# Mutations in a nanobody modelled against a DUF6314 protein

The target was a DUF6314 domain-containing protein from *Rhodovibrio*.

Target sequence: MPVYDLCAFFVGRWAIVREIEDRRAGVRHVMRGSGTFALPSGDPAGLLYDETVTWRPAGQEMTGTRRYRIANLAGARAEVLFDDGRPFHALDLSAGTCAVHHDCPPDVYDGLYRVLDTDRFTVRWAVTGPRKDSVLMTTFKREP

Starting nanobody, numbered sequentially along the chain: EVQLVESGGGLVQAGGSLRLSCVASGILVEFHLMAWYRQPPGNERDWVATIVREVILYADSVKGRFTVSRDNAKNTLYLQMNSLEPEDTATYYCWDRANKIWGQGTLVTVSS

Backbone model:
Amino acid sequence: MPVYDLCAFFVGRWAIVREIEDRRAGVRHVMRGSGTFALPSGDPAGLLYDETVTWRPAGQEMTGTRRYRIANLAGARAEVLFDDGRPFHALDLSAGTCAVHHDCPPDVYDGLYRVLDTDRFTVRWAVTGPRKDSVLMTTFKREP
Amino acid sequence: EVQLVESGGGLVQAGGSLRLSCVASGILVEFHLMAWYRQPPGNERDWVATIVREVILYADSVKGRFTVSRDNAKNTLYLQMNSLEPEDTATYYCWDRANKIWGQGTLVTVSS
């Protein structure tokens, strides 16, 4: 589904299910939690993404957090940055899908965003490198 | 073609109230970040409020006095302005961020 206003699409709270296939170790993990795209106070120029997920490797509960900045919002386009402001990737959802790429030598990150409807999107990452061979599939469902 | 049309401005005494309307065409306001700005005479446009999905943000100068709302069936935004002060005198504009489209504005004059 095309998106013409990224800010309006992302803002709010999302339920997350992330499936990780670690092909090097031959294991799968499922993480569950929430992610929030928040407008900062004042005249909003961007979004702040904060995520908290849990999973139970070997029966012990683990918690993970992740932060990104969504900057330079312009209709269907934005720049996704790491929390420290370093560039991660560009984003354009005008076609409802966006292939993205990030080099983190020696590893390569190839991603695909897919908007399913007004309340659901997925992000798939393929991470490859000398010591990595993983696929991460994250499903986002908008919470009320 | 996106168009935004503001209305409801006028002359009011300090302490009074007005409700501004912004009727949109060419977009659904429900799925866009929409904002109110104001331009005081001889000054630049100042941000007043933003509405996007269920999130509403206000400038500190209008918090508690102004309320933004949206009627999706009429594709219309409202700005309810209460406890008006002379400093609120301005031309008020509706804005669609995604398309960078402004309305023509509606003049609000608050007399002492």

All structures and binding effects were computed rather than measured.

## 1. Ala98 to Tyr

The nanobody's Ala98, in CDR3, rested against the target's Asp5. The Tyr variant was predicted to fall far behind the starting design. No reliable binding arrangement emerged, perhaps because the ring could not fit there.

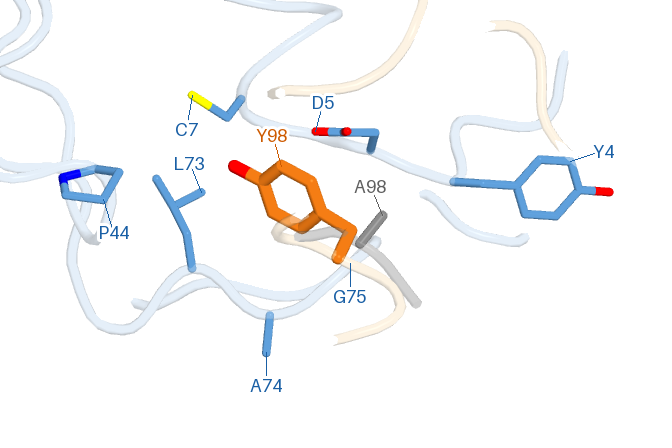
Ala98 to Tyr near the target's Asp5, with the old side chain gray, the new one orange and target residues blue. Only one of the repeated predictions is pictured each time, with dashes for its possible hydrogen bonds; the text follows the consensus of the predictions, so the two can differ.

## 2. Arg53 to Val

In CDR2, Arg53 hydrogen-bonded to the target's Ala8 backbone, touched Val11 and lay near the similarly charged Arg142. With Val, the modelled complex was greatly destabilized and its geometry uncertain. A short, nonpolar side chain could not supply that hydrogen bond.

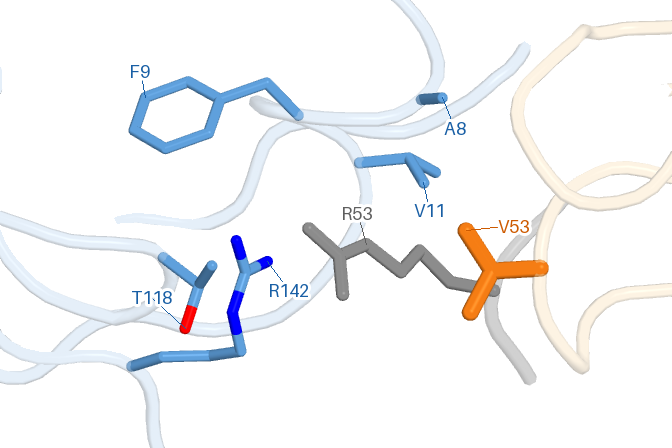
Arg53 to Val beside the target's Ala8, Val11 and Arg142.

## 3. Arg53 to Lys

Lys at the same position preserved the positive charge but decreased predicted affinity. It touched the target's Ala8 and Val11 without the hydrogen bond, and the nanobody's Trp47 lost contact with Asp43. Lys probably retained the repulsion from Arg142 while surrendering a compensating interaction.

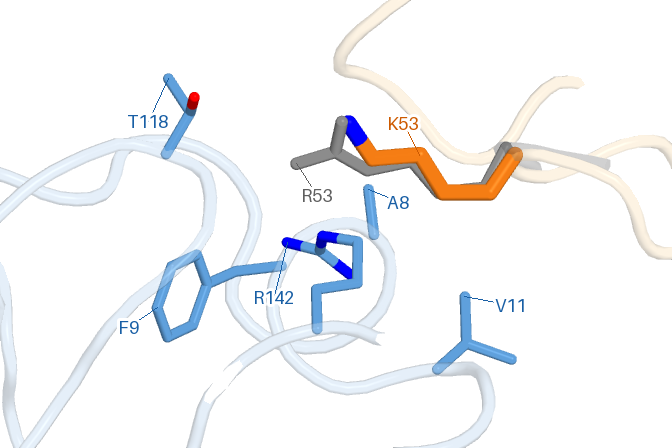
Arg53 to Lys beside the target's Ala8, Val11 and Arg142.

## 4. His32 to Asn

His32, in CDR1, lay against the target's Asp5. The Asn variant was predicted to underperform the starting design severely and could not be placed with confidence. The ring's broad surface may have mattered more than its polarity.

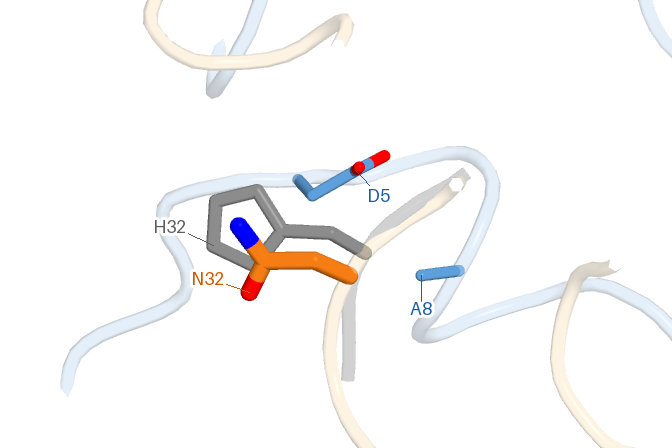
His32 to Asn near the target's Asp5 and Ala8.

## 5. Leu57 to Val

Leu57, in CDR2, contacted the target's Leu39. Modelling Val there destabilized the complex. Val only grazed Gly42, apparently too short to reach Leu39. New contacts from the nanobody's Leu33 to Pro44 and from Arg97 to the Leu73 backbone did not compensate.

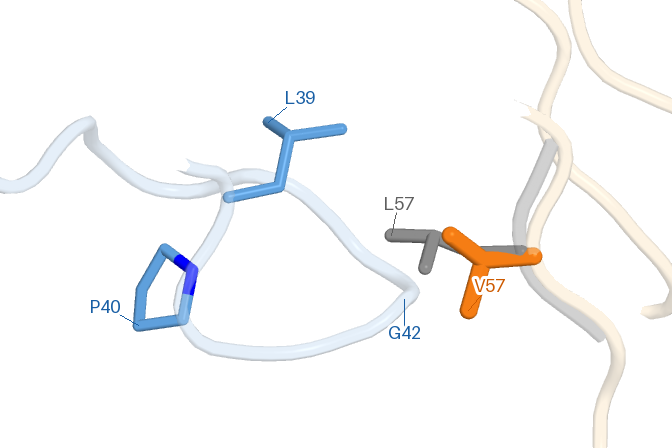
Leu57 to Val near the target's Leu39 and Gly42.

## 6. Ala98 to Gly

Gly removed the methyl group with which Ala98 met the target's Asp5. Predicted affinity dropped sharply, and no dependable structure resulted. Lost packing or a looser CDR3 could have been responsible.

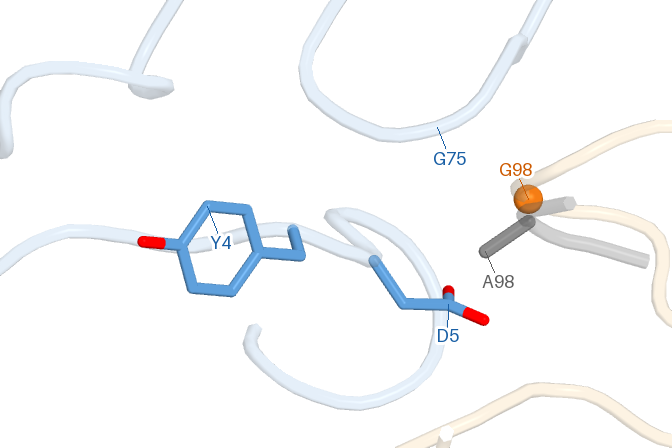
Ala98 to Gly near the target's Tyr4 and Asp5.

## 7. His32 to Phe

Phe replaced the His32 ring beside the target's Asp5. This variant was predicted to outperform the starting design and became the best design so far. Phe reached Tyr4 as well as Asp5, suggesting a benefit from broader aromatic packing. The nanobody's Asp96 also no longer lay near the negative Asp5.

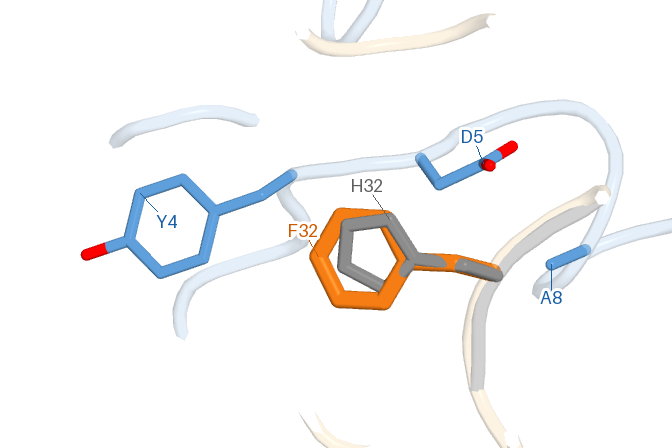
His32 to Phe near the target's Tyr4 and Asp5.

## 8. Arg97 to Leu

In the Phe32 design, Arg97 of CDR3 hydrogen-bonded to the target's backbone at Pro44 and Leu73. Substituting Leu destabilized the modelled complex. Leu lay against Cys7 and Pro44, but nonpolar contact seemed a poor exchange for hydrogen bonding.

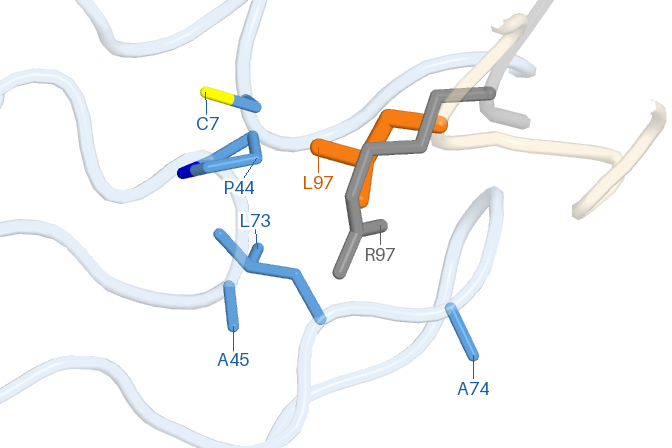
Arg97 to Leu near the target's Cys7, Pro44 and Leu73.

## 9. Arg53 to Gln

Gln removed the charge from Arg53, which touched the target's Ala8 and Val11 near Arg142. Predicted affinity was essentially unaltered, and Arg was kept. Gln preserved the Ala8 hydrogen bond and Val11 contact, while the nanobody's Thr50 met Gly42. Reach and hydrogen bonding thus appeared more important than charge.

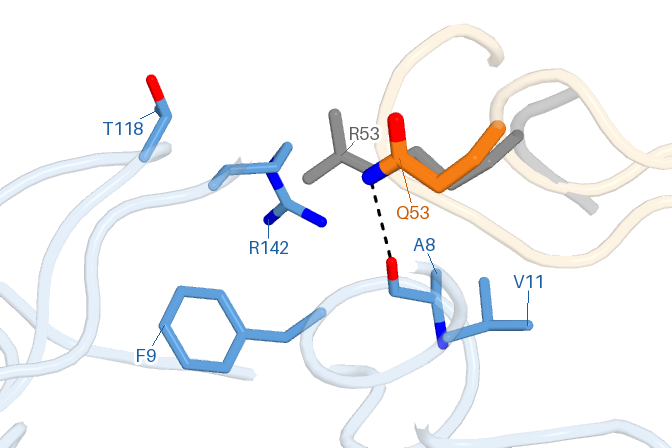
Arg53 to Gln beside the target's Ala8, Val11 and Arg142.

## 10. Phe32 to Leu

The nanobody's Phe32, lying against the target's Tyr4 and Asp5, was changed to Leu. The variant was predicted to underperform the best design so far. Leu touched only Asp5, suggesting that a flat ring suited this site better than a branched chain.

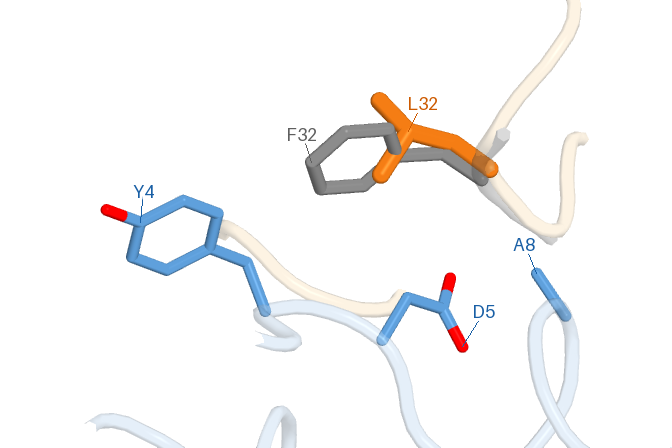
Phe32 to Leu near the target's Tyr4 and Asp5.

## 11. Leu33 to Gly

Leu33, in CDR1, touched the target's Cys7 and Pro44 and made a backbone hydrogen bond to Asp5. With Gly, the modelled complex was about as stable, and Leu was retained. The hydrogen bond survived, and the nanobody's Arg53 gained packing against Ala8. The Leu side chain had apparently contributed little.

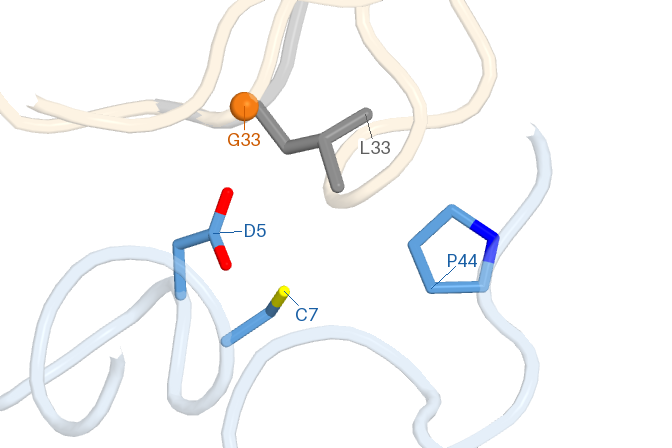
Leu33 to Gly near the target's Asp5, Cys7 and Pro44.

## 12. Arg53 to Gly

Gly deleted the side chain linking position 53 to the target's Ala8 and Val11. Predicted affinity decreased greatly. Gly scarcely reached Val11, while the nanobody's Val52 lost Val11 and Trp47 lost Gly42. Arg53 may therefore have helped to seat its neighbours.

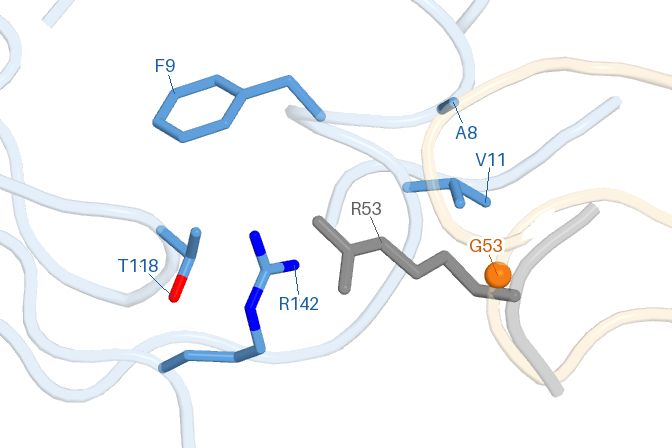
Arg53 to Gly beside the target's Ala8, Val11 and Arg142.

## 13. Leu33 to Phe

Phe enlarged the nanobody's Leu33, which touched the target's Cys7 and Pro44. The variant was predicted to outperform the best design so far by a wide margin and replaced it. Phe kept the backbone bond to Asp5 and spanned Cys7, Leu39 and Asp43, probably filling space that Leu had left empty. The nanobody's Arg97 also gained a salt bridge with Asp43, and Arg53 a hydrogen bond to the Thr118 backbone.

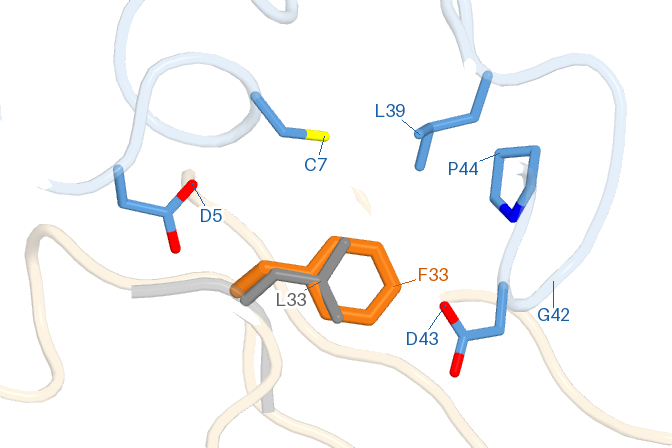
Leu33 to Phe among the target's Cys7, Leu39 and Asp43.

## 14. Ala98 to Gln

Gln put a longer, polar side chain where Ala98 met the target's Asp5. The modelled complex was strongly destabilized and had no trustworthy arrangement. Together with Tyr and Gly, this suggested a close fit around a methyl group, although no contacts could confirm it.

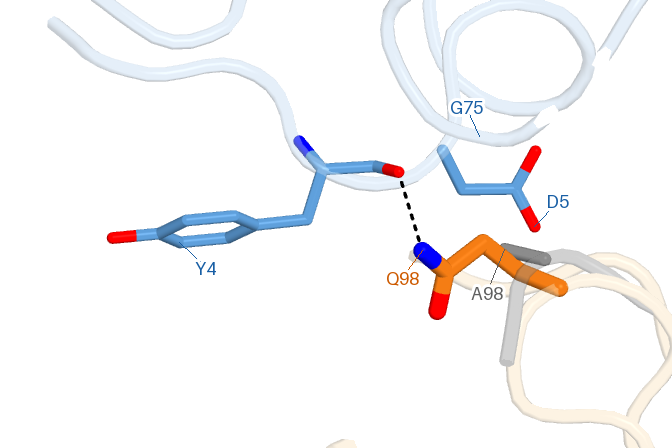
Ala98 to Gln near the target's Tyr4 and Asp5.

## 15. Arg97 to Lys

The nanobody's Arg97 now paired with the target's Asp43 and hydrogen-bonded to the Pro44 and Leu73 backbones. Changing it to Lys increased predicted affinity, and the mutation was carried forward. Lys kept the salt bridge and the Pro44 bond but lost Leu73. The nanobody's Phe33 gained packing on Pro44 and Tyr37 on Asp43, although Val55 left Leu39. The slimmer cation may have let this target loop settle closer.

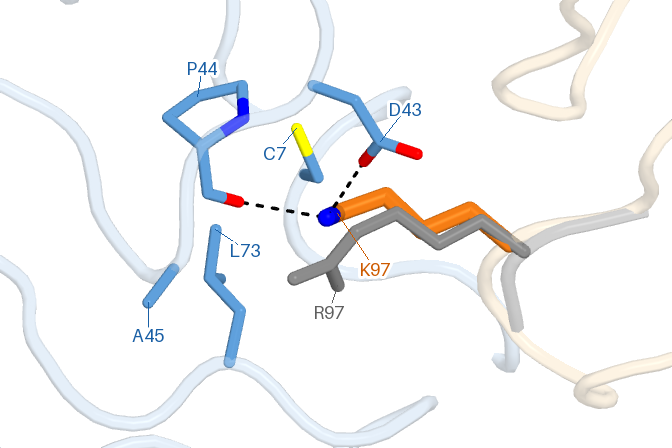
Arg97 to Lys near the target's Asp43, Pro44 and Leu73.

## 16. Phe33 to Asn

The nanobody's Phe33, touching the target's Cys7, Leu39, Asp43 and Pro44, was replaced by Asn. The variant was predicted to trail the best design so far by a large margin. Asn kept only Cys7 and the backbone bond to Asp5, and the nanobody's Trp95 lost its hydrogen bond to Asp43. New CDR2 contacts with Cys7, Leu39 and Gly42 apparently could not replace the ring's packing.

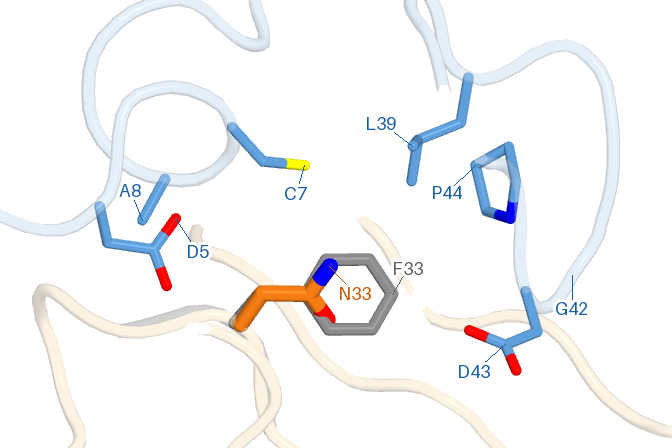
Phe33 to Asn among the target's Cys7, Leu39, Asp43 and Pro44.

## 17. Leu57 to Lys

Lys introduced a charge where the nanobody's Leu57 met the target's Leu39. The modelled complex was largely unaffected, and Leu was kept. Lys touched Leu39 and Ser41, its long carbon chain probably supplying the reach that Val lacked.

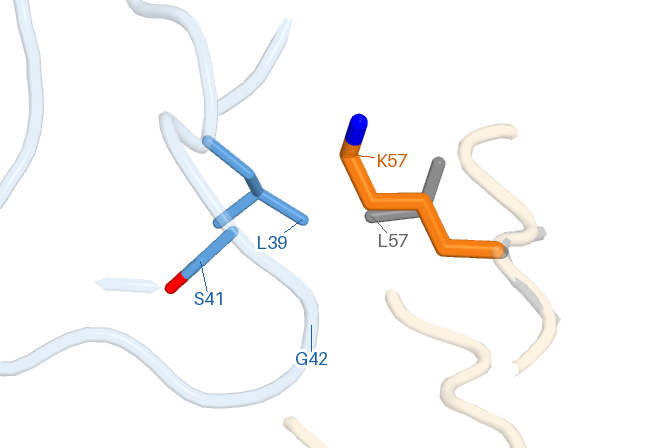
Leu57 to Lys near the target's Leu39 and Ser41.

## What the predictions favored

The best design overall combined His32 to Phe, Leu33 to Phe and Arg97 to Lys. It was predicted to bind far better than the starting design, with a confidently modelled interface.

Final sequence: EVQLVESGGGLVQAGGSLRLSCVASGILVEFFFMAWYRQPPGNERDWVATIVREVILYADSVKGRFTVSRDNAKNTLYLQMNSLEPEDTATYYCWDKANKIWGQGTLVTVSS

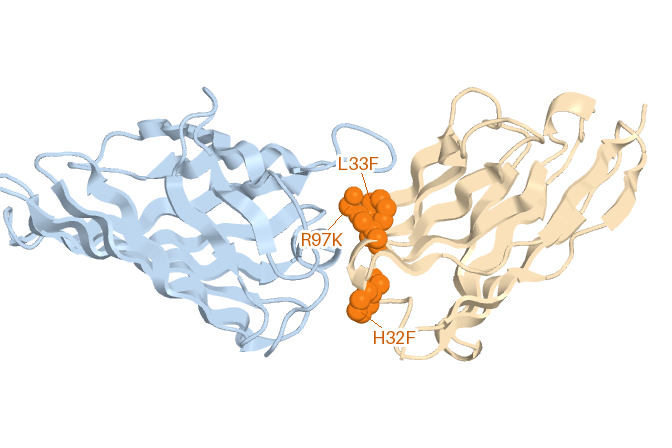
The final complex, with the target pale blue, the nanobody pale orange and the mutated side chains as orange spheres.

The predictions favored aromatic rings in CDR1. Phe33 gave the largest gain, covering the target's Cys7, Leu39, Asp43 and Pro44 while its backbone bonded to Asp5. Phe32 lay against Asp5, although its Tyr4 contact was absent from the final model. Asn was costly at both positions.

The target's Asp43 served as a polar anchor, pairing with the nanobody's Lys97 and hydrogen-bonding to Tyr37 and Trp95, the latter two never varied. Position 97 favored a cation, with Lys ahead of Arg.

Position 53 favored a long hydrogen-bonding side chain, Arg or Gln, beside the target's Val11. In the final model, Arg53 formed a salt bridge with Asp119 and no longer bonded to Ala8. Position 57 suited Leu or Lys, both long enough to reach the target's Leu39.

The predictions argued against Val, Gly or Lys at 53, Val at 57, Leu at 32 or 97, and every tested replacement of Ala98 beside the target's Asp5.